# Mutations in a nanobody designed against a Micromonosporaceae STAS domain

The binder covered a patch of strands, loops and helices on a STAS domain-containing protein from Micromonosporaceae, where a loop leucine and a strand phenylalanine lay among charged and polar side chains. Every structure and outcome here was computed, and none rests on a binding measurement.

Target: MTTATVDVTTSSDGTLVIHPLGRLDAEDTIGLRRTVVRAIRHDRPLRLVLDLTDAVDLDPINLGTLAAACHLGDDHQVAVFLDHRSPALAERLHAAGVPRHRLRHVS

Starting nanobody: QVQLVESGGGSVQAGGSLRLSCAASGYTLSDAIVAWFRQAPGKGDERVAVIVTSTGRTNYADSVKGRFTISQDNAKNTVYLQMNSLKPEDTALYYCASLYSPGPYDEQLNWGQGTQVTVSS

This is the structural model for those sequences.
């Protein structure tokens, strides 16, 4: 656990969930990246969900961090999904390198 | 009904071998990510081995590299964990899990109930 703005939980089905809360500015990138890397390299769940439904105003460096998480997951056989409620955010994530099949619209 | 069932656990002396099986019913493992996890007394879960069944790609925890081998038999809808050179610290409940995604929003994460492995010195 790196910052007060990032919650990590395990859901009832064993999915590891990383849940950023509020605004993620450039300073928050270090904590977010550390949390995600630990989850993928050390915890190694079969499914990791980055729950972006309460994230507001993601700084572009965080988009790159999230795209990198998908690739790191592929290297470590961790299926990374990004949950969102904003088609605009999803398009920004896709432009930053997140494959569309990793982007899940949650209503 | 989908189900994962582990078998092959038991007691063995240090240096011995065991082969665990993870058999699926109700769905196919041929296009899934399948992993073996273990829960030792007083410790958190550890993923010991994983296979991407569509490509055959595998990965192992450092603690078991060179000793454990994960493999698949798609005709039997089963994934195996061959455990060689067993050590007392390998004592744990071993369980398998699979992630099967028949569609983009239909990812199914399934768990077995586990099989006990006990390694005595």
């Amino acid at each position: 656990m790196t910052t007060a703005t990032v919650d990590v939980t395990t859901s009832s089905d064993g999915t590891l969930v990383i849940h950023p809360l509020g605004r993620l500015d450039a300073e928050d990138t270090i904590g977010l990246r550390r949390t995600v890397v630990r989850a993928i390299r050390h915890d190694r769940p079969l499914r990791l969900v980055l729950d972006l439904t309460d994230a507001v105003d993601l700084d572009p460096i965080n988009l790159g961090t999230l795209a990198a998480a998908c690739h790191l997951g592929d290297d470590h056989q961790v299926a990374v999904f990004l949950d969102h409620r904003s088609p605009a955010l999803a398009e920004r994530l896709h432009a930053a390198g997140v494959p569309r099949h990793r982007l899940r619209h949650v209503s | 009904q989908v189900q994962l069932v582990e078998s092959g656990g038991g007691s063995v002396q240090a240096g011995g071998s065991l082969r665990l099986s993870c058999a699926a019913s109700g769905y196919t493992l041929s296009d899934a990510i399948v992993a073996w996890f273990r829960q030792a007394p007083g410790k958190g879960d550890e993923r010991v081995a994983v296979i991407v069944t569509s490509t055959g790609r595998t990965n192992y925890a450092d603690s078991v590299k060179g000793r454990f081998t994960i493999s698949q038999d798609n005709a039997k809808n089963t994934v195996y964990l061959q455990m060689n050179s067993l050590k007392p610290e390998d004592t744990a409940l071993y369980y398998c899990a699979s992630l099967y995604s028949p569609g983009p929003y239909d990812e199914q994460l399934n768990w077995g109930q586990g099989t006990q492995v006990t390694v005595s010195s």

Numbering is sequential along each chain, without an antibody scheme. Mutated residues always belong to the binder.

## Trial 1

The starting design received histidine in place of Val50, serine in place of Asn59, aspartate in place of Tyr105 and tryptophan in place of Glu107. The first two original residues contacted target Gln77. Tyr105 lay against target Arg104, while Glu107 formed a salt bridge with that arginine and touched target Phe81.

The prediction was a large loss in affinity. No reliable binding geometry emerged, perhaps because two parts of the interface were disturbed at once.

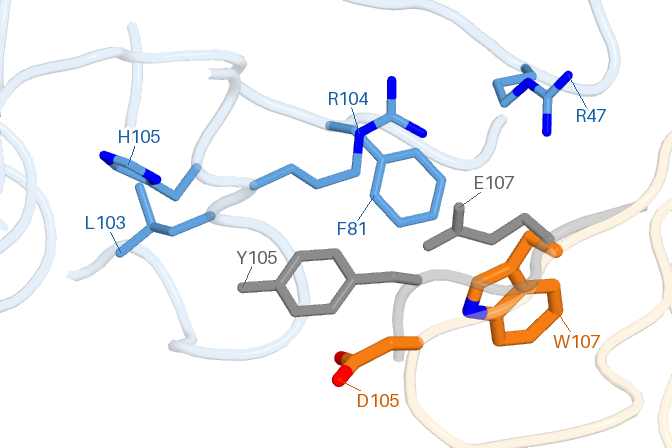
Tryptophan 107 and aspartate 105 on the earlier pose near target Phe81 and Arg104, with old side chains gray, new ones orange and target residues blue. Here and below, any dashes link polar atoms that lie close in one sampled model; a bond that most other predictions lack is treated as absent in the text.

## Trial 2

This variant had tyrosine in place of Ala35, methionine in place of Arg57, valine in place of Ala97 and isoleucine in place of Leu109. Ala35 and Leu109 rested against target Leu46, which Ala97 grazed. Leu109 also met target Asp13 and Arg47, and Arg57 brushed target Asp74 and Gln77.

The computed effect on binding was strongly unfavorable, and the complex could not be modelled dependably. Larger side chains may have crowded target Leu46.

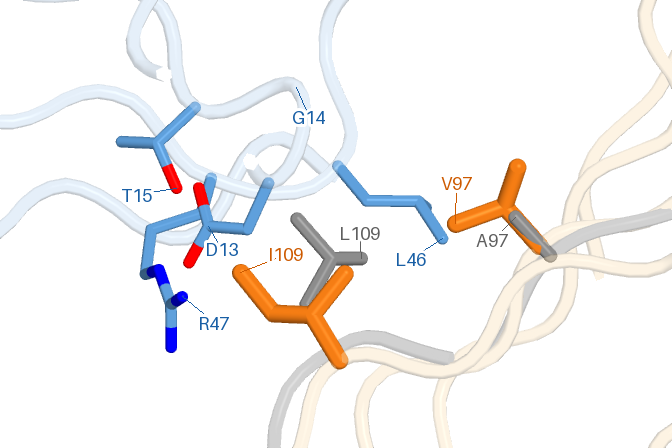
Isoleucine 109 and valine 97 on the earlier pose near target Asp13, Leu46 and Arg47.

## Trial 3

The mutations were methionine in place of Ala35, glutamate in place of Leu99, valine in place of Tyr105 and aspartate in place of Glu107. The original residues contacted target Leu46, Arg47, Arg104, and both Phe81 and Arg104, respectively.

The variant showed much poorer predicted binding, with no clear placement on the target. Glutamate might have complemented target Arg47, but it also put charge beside a nonpolar contact.

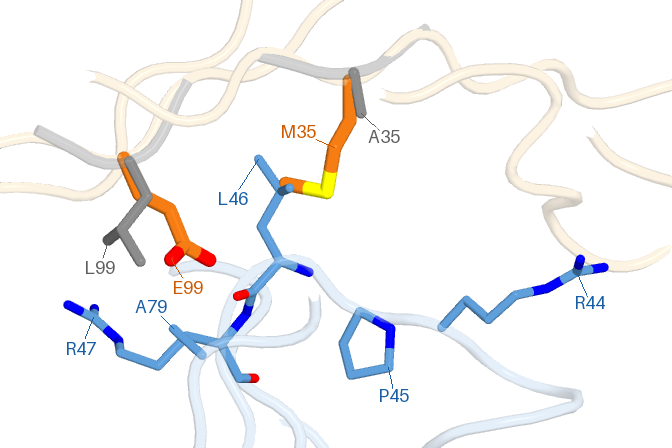
Glutamate 99 and methionine 35 on the earlier pose near target Leu46 and Arg47.

## Trial 4

Alanine in place of Ser54 and serine in place of Arg57 altered CDR2 residues with little or no target contact. Tyrosine in place of Glu107 and arginine in place of Leu109 altered CDR3 residues facing target Phe81 and Arg104, and target Asp13, Leu46 and Arg47, respectively.

Given these mutations, the binder was expected to bind far worse. Its position was unresolved; repulsion between the new arginine and target Arg47 was one possible cause.

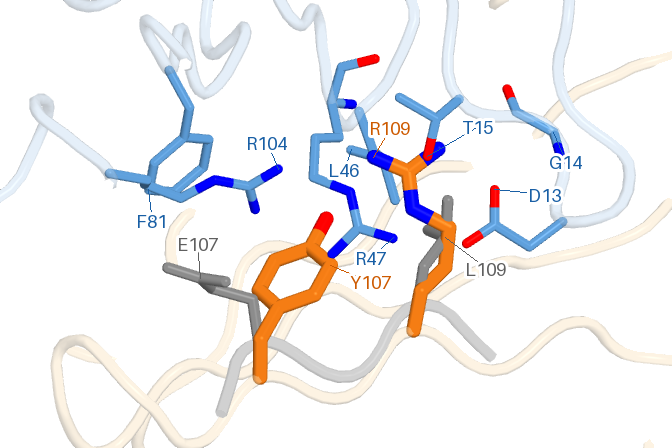
Arginine 109 and tyrosine 107 on the earlier pose near target Leu46, Arg47 and Phe81.

## Trial 5

Tyrosine in place of Glu107, the residue paired with target Arg104, was combined with isoleucine in place of Leu109, which touched target Asp13, Leu46 and Arg47.

The prediction was a gain in affinity, and both mutations were carried forward. Tyr107 lay against target Phe81 and made a backbone hydrogen bond to target Arg47. Ile109 covered target Leu46 and Arg47, and binder Leu99 now reached Leu46 too. These contacts apparently outweighed losing the salt bridge and the packing of binder Ala35 and Tyr105. Each mutation had appeared in an unfavorable set, showing how accompanying changes can obscure a useful one.

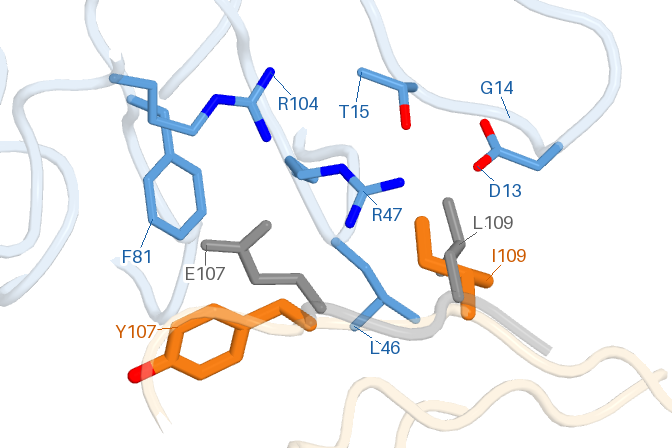
Isoleucine 109 and tyrosine 107 near target Leu46, Arg47 and Phe81.

## Trial 6

The best design so far received isoleucine in place of Ala35, lysine in place of Arg57, arginine in place of Tyr105 and leucine in place of Ile109. Ile109 covered target Leu46 and Arg47, Ala35 grazed Leu46, and Arg57 skimmed target Asp75 and Gln77. Tyr105 had no persistent contact.

The modelled effect was strongly unfavorable, leaving no trustworthy complex. Leucine 109 had been accommodated in the starting design, so added bulk at position 35 was a likelier suspect.

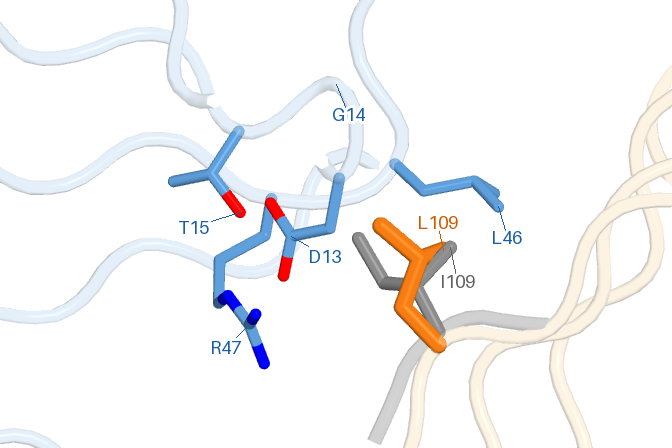
Leucine 109 on the earlier pose near target Asp13, Leu46 and Arg47.

## Trial 7

This variant carried asparagine in place of Asp31, leucine in place of Ile33, serine in place of Gly56 and glutamate in place of Ser101. Only Ile33 had consistently touched the target, at Leu46.

It showed better predicted binding and became the best design so far, with all four mutations retained. Leu33 kept the contact, and the other three stayed off the target. Binder Ala35 regained target Leu46, binder Asp106 formed a salt bridge with target Arg104, and binder Ile109 made a backbone hydrogen bond to target Asp13, although binder Tyr107 left target Phe81. The benefit may have come from subtle loop adjustments, but no single mutation could be credited.

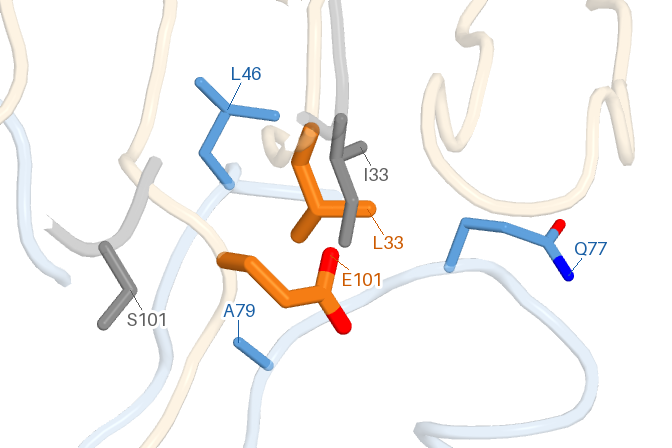
Leucine 33 and glutamate 101, with target Leu46, Gln77 and Ala79.

## Trial 8

The mutations were valine in place of Asn59, histidine in place of Gly103, leucine in place of Pro104 and leucine in place of Ile109. Asn59 hydrogen-bonded to target Gln77, and Ile109 engaged target Asp13, Leu46 and Arg47. Gly103 and Pro104 lightly touched the region around target Phe81 and His101.

A large loss in affinity was predicted, without a credible bound arrangement. Valine's side chain cannot hydrogen-bond, and replacing the glycine and proline may have reshaped CDR3.

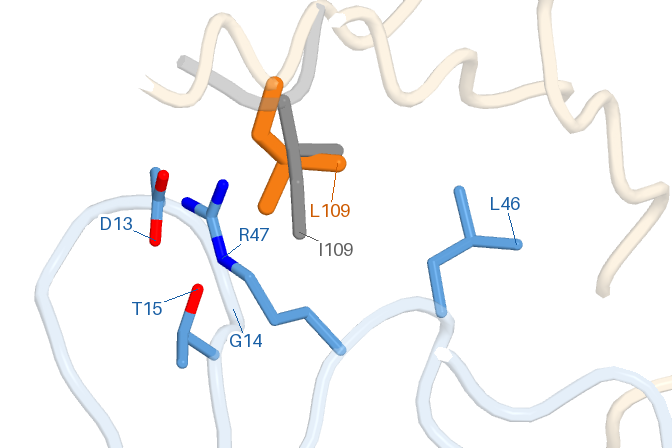
Leucine 109 on the earlier pose beside target Asp13, Leu46 and Arg47.

## Trial 9

Phenylalanine in place of Arg57 removed a charge near target Asp74, Asp75 and Gln77. Proline in place of Tyr107 changed the residue whose backbone bonded to target Arg47.

The computed effect was strongly unfavorable. The binder shifted, neither new residue held a contact, and binder Ala35 and Phe37 left target Leu46. Displacement from that leucine probably explained much of the loss.

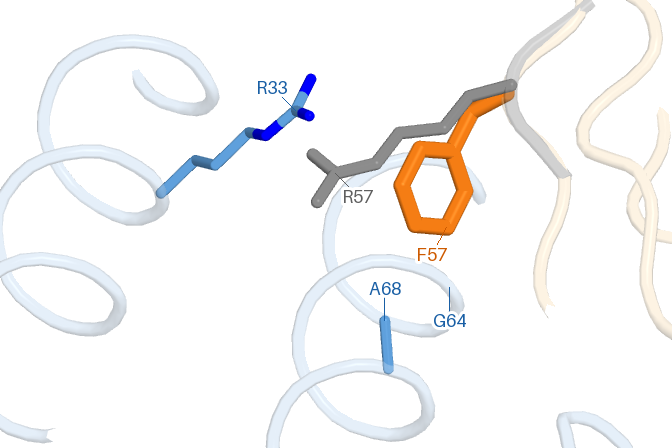
Phenylalanine 57, with the old binder laid onto the new pose, and target Arg33, Gly64 and Ala68.

## Trial 10

This variant had methionine in place of Leu99, which lay against target Leu46 and Arg47, and histidine in place of Tyr107, the backbone partner of that arginine.

It showed much poorer predicted binding. Both new residues preserved those interactions, while binder Ile109 lost its hydrogen bond to target Asp13. The contacts did not readily explain so large a drop.

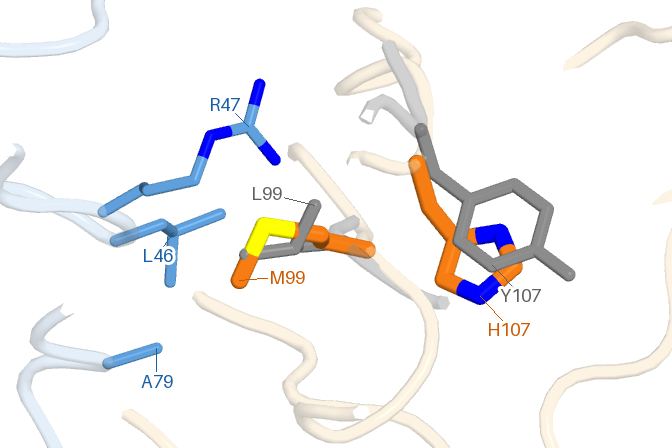
Methionine 99 and histidine 107 near target Leu46, Arg47 and Ala79.

## Trial 11

The same two positions facing target Leu46 and Arg47 received serine in place of Leu99 and phenylalanine in place of Tyr107.

The binder was expected to bind far worse. Phe107 kept the backbone bond and met target Arg47, Ala79 and Phe81, but Ser99 only grazed target Leu46. Binder Asp106 lost its salt bridge, and binder Ile109 lost its grip on target Asp13. Extra aromatic contact seemingly could not offset these losses.

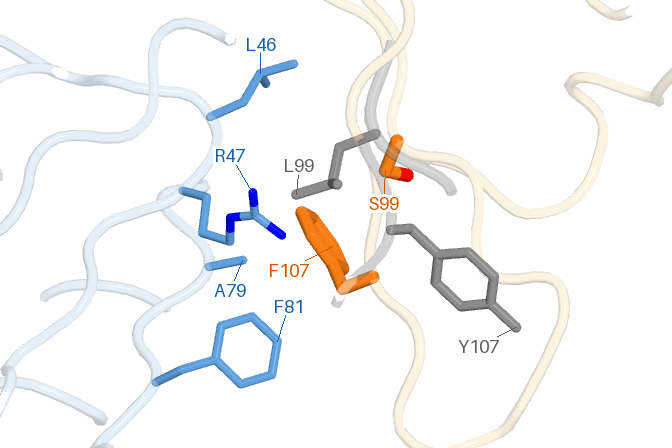
Phenylalanine 107 and serine 99 near target Leu46, Arg47, Ala79 and Phe81.

## Trial 12

CDR3 received isoleucine in place of Ala97, threonine in place of Leu99, glycine in place of Pro104 and glutamate in place of Asp106. Ala97 bordered target Leu46, Leu99 covered Leu46 and target Arg47, Pro104 skimmed target Phe81 and its neighbors, and Asp106 paired with target Arg104.

The prediction was a large loss in affinity, and the binding mode was indeterminate. Less nonpolar surface at position 99 and a looser loop were plausible contributors.

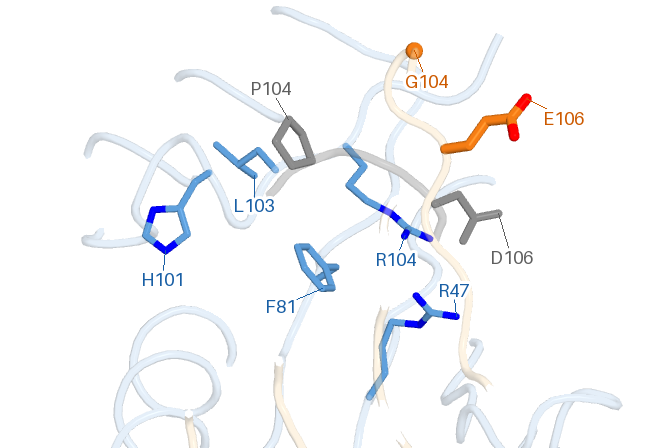
Glutamate 106 and glycine 104 on the earlier pose near target Phe81, His101 and Arg104.

## Trial 13

Isoleucine in place of Thr58 and leucine in place of Gly103 altered residues that brushed target Gln77, and target Phe81 and His101, respectively.

The modelled effect was unfavorable. Ile58 made no lasting contact, while Leu103 reached target Phe81 and binder Tyr105 met target Arg104. The Asp106 salt bridge and Ile109 hydrogen bond from the binder disappeared, suggesting that the new packing came at the expense of the loop's polar contacts.

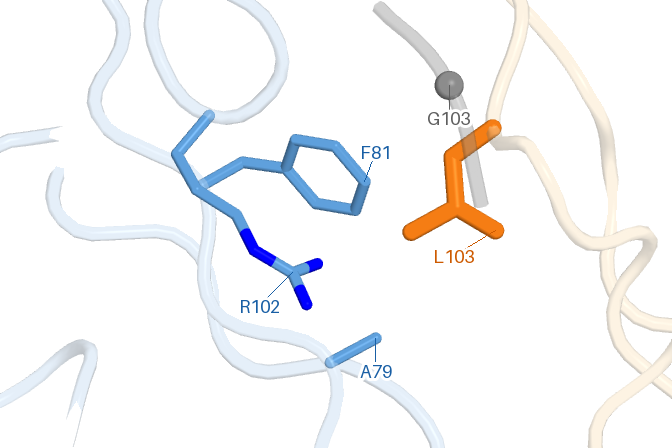
Leucine 103 near target Ala79, Phe81 and Arg102.

## Trial 14

The mutations were isoleucine in place of Leu33, histidine in place of Asn59, arginine in place of Gly103 and proline in place of Tyr107. The original residues contacted target Leu46, Gln77, Phe81 and His101 (lightly), and Arg47, respectively.

The variant showed much poorer predicted binding. Ile33 retained target Leu46, and Pro107 kept the backbone bond and touched target Phe81. Arg103 found no partner, and His59 only skimmed target His76 and Gln77. Losing the hydrogen bond to Gln77, along with the bonds to target Asp13 and Arg104, probably contributed.

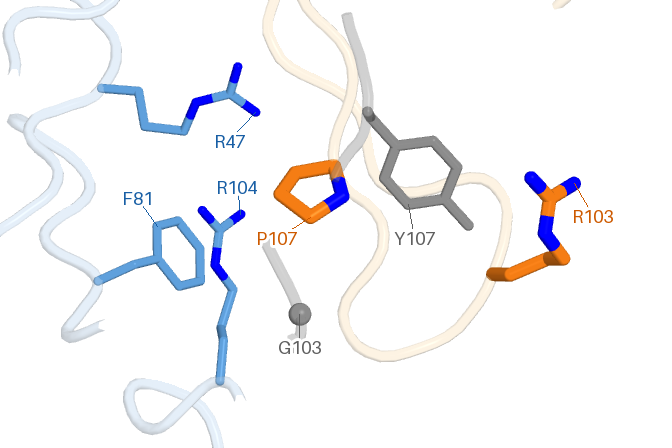
Proline 107 and arginine 103 with target Arg47, Phe81 and Arg104.

## Trial 15

This variant had serine in place of Gly103, at the edge of target Phe81 and His101, and glycine in place of Gln108, which grazed target Asp13 and Arg47.

The binder was expected to bind worse. Both positions remained marginal, and binder Leu33 gained contact with target Gln77. The contacts offered no explanation, although moving a glycine can change a loop's preferred shape.

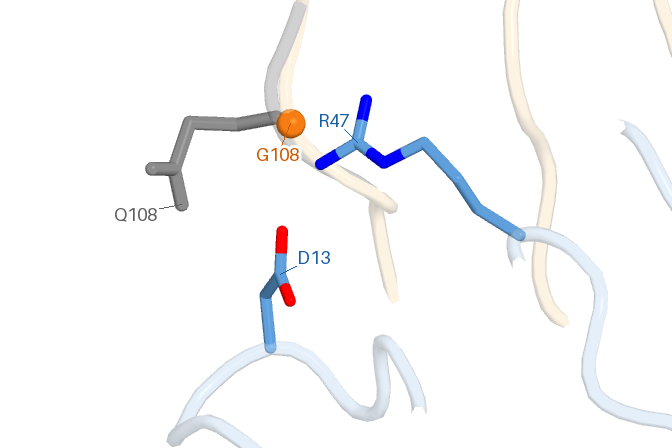
Glycine 108 near target Asp13 and Arg47.

## Trial 16

Arginine in place of Thr58 and serine in place of Asn59 changed residues that grazed and hydrogen-bonded to target Gln77, respectively. Serine in place of Pro102 and phenylalanine in place of Gly103 changed residues bordering target Phe81 and His101.

A loss in affinity was predicted. Ser59 kept the hydrogen bond, while the other three held no contact. Binder Leu33 reached target Gln77 and binder Tyr107 reached target Phe81, but the salt bridge to target Arg104 and binder Ile109's bond to target Asp13 were lost, possibly through a change in CDR3 shape.

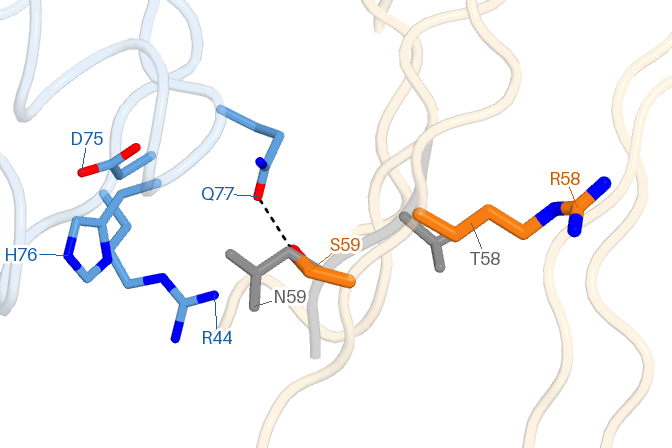
Serine 59 and arginine 58 with target Asp75, His76 and Gln77.

## Trial 17

The binder received phenylalanine in place of Leu33, alanine in place of Ser98, glycine in place of Pro102 and arginine in place of Pro104. Leu33 rested against target Leu46, Ser98 grazed it, and both prolines skimmed the region around target Phe81 and His101.

The computed effect was strongly unfavorable. Phe33 spread across target Leu46, Gln77 and Ala79, Ala98 remained peripheral, and both proline replacements lost contact. Despite new packing by binder Asn59 and Tyr107, the salt bridge broke, and binder Ala35 and Phe37 left target Leu46. The larger ring may have held them away.

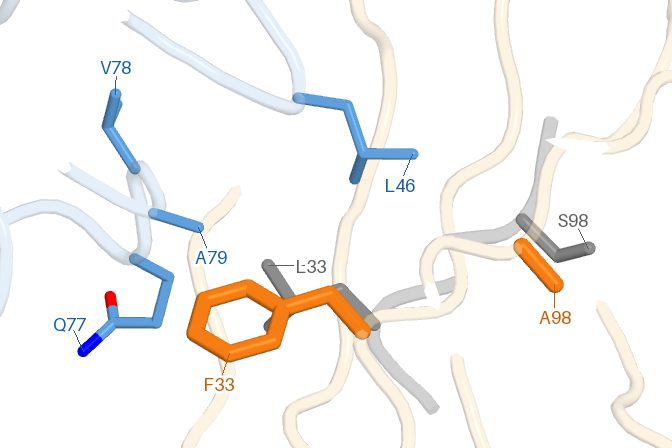
Phenylalanine 33 and alanine 98 near target Leu46, Gln77 and Ala79.

## Trial 18

Aspartate in place of Ala35 and glycine in place of Leu99 changed two residues that enclosed target Leu46, the latter also touching target Arg47.

The variant showed much poorer predicted binding and no well-defined complex. Adding charge beside the target leucine while stripping away its nonpolar cover probably undermined the interface.

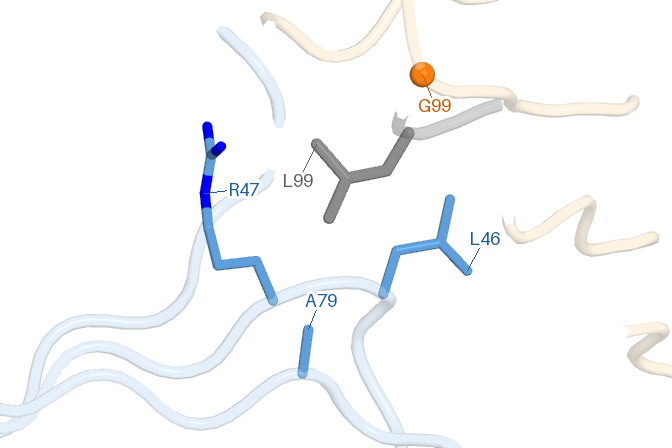
Glycine 99 on the earlier pose near target Leu46, Arg47 and Ala79.

## What the predictions favor

The best design overall came from trial 7 and included the mutations from trial 5. It had a confidently modelled interface and was predicted to bind far better than the starting design.

Final nanobody: QVQLVESGGGSVQAGGSLRLSCAASGYTLSNALVAWFRQAPGKGDERVAVIVTSTSRTNYADSVKGRFTISQDNAKNTVYLQMNSLKPEDTALYYCASLYEPGPYDYQINWGQGTQVTVSS

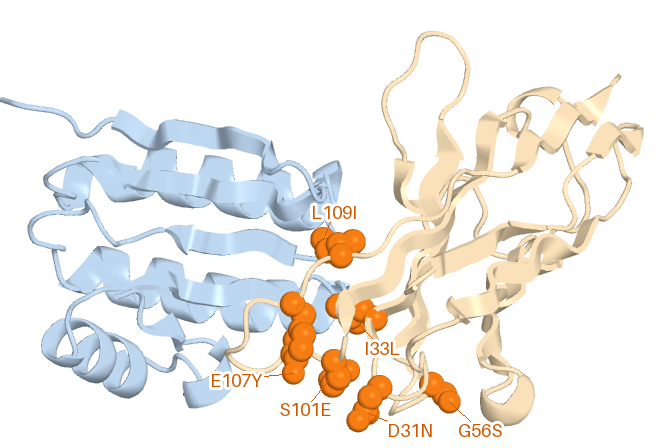
The final complex, with the target pale blue, the binder pale orange and side chains that differ from the start as orange spheres.

The predictions favored a close nonpolar fit around target Leu46, supplied by binder Leu33, Ala35, Phe37, Leu99 and Ile109. The last two also covered target Arg47. Every variant that enlarged Ala35 or replaced Leu99 fared much worse, although none isolated those mutations.

Around this center, the favored design paired binder Asp106 with target Arg104 and made backbone hydrogen bonds from binder Tyr107 to target Arg47 and from binder Ile109 to target Asp13. Target Gln77 took a nonpolar neighbor and a hydrogen-bond partner, binder Val50 and Asn59. In the framework, binder Arg47 lay against target Arg44 and bonded to the backbone of target His76 and Gln77, while binder Trp111 bonded to that of target Asp13.

The predictions argued against crowding target Leu46, placing charge beside it, or replacing the glycine and prolines at binder positions 102 to 104. Extra packing against target Phe81 did not compensate in variants that lost polar contacts with target Asp13 and Arg104.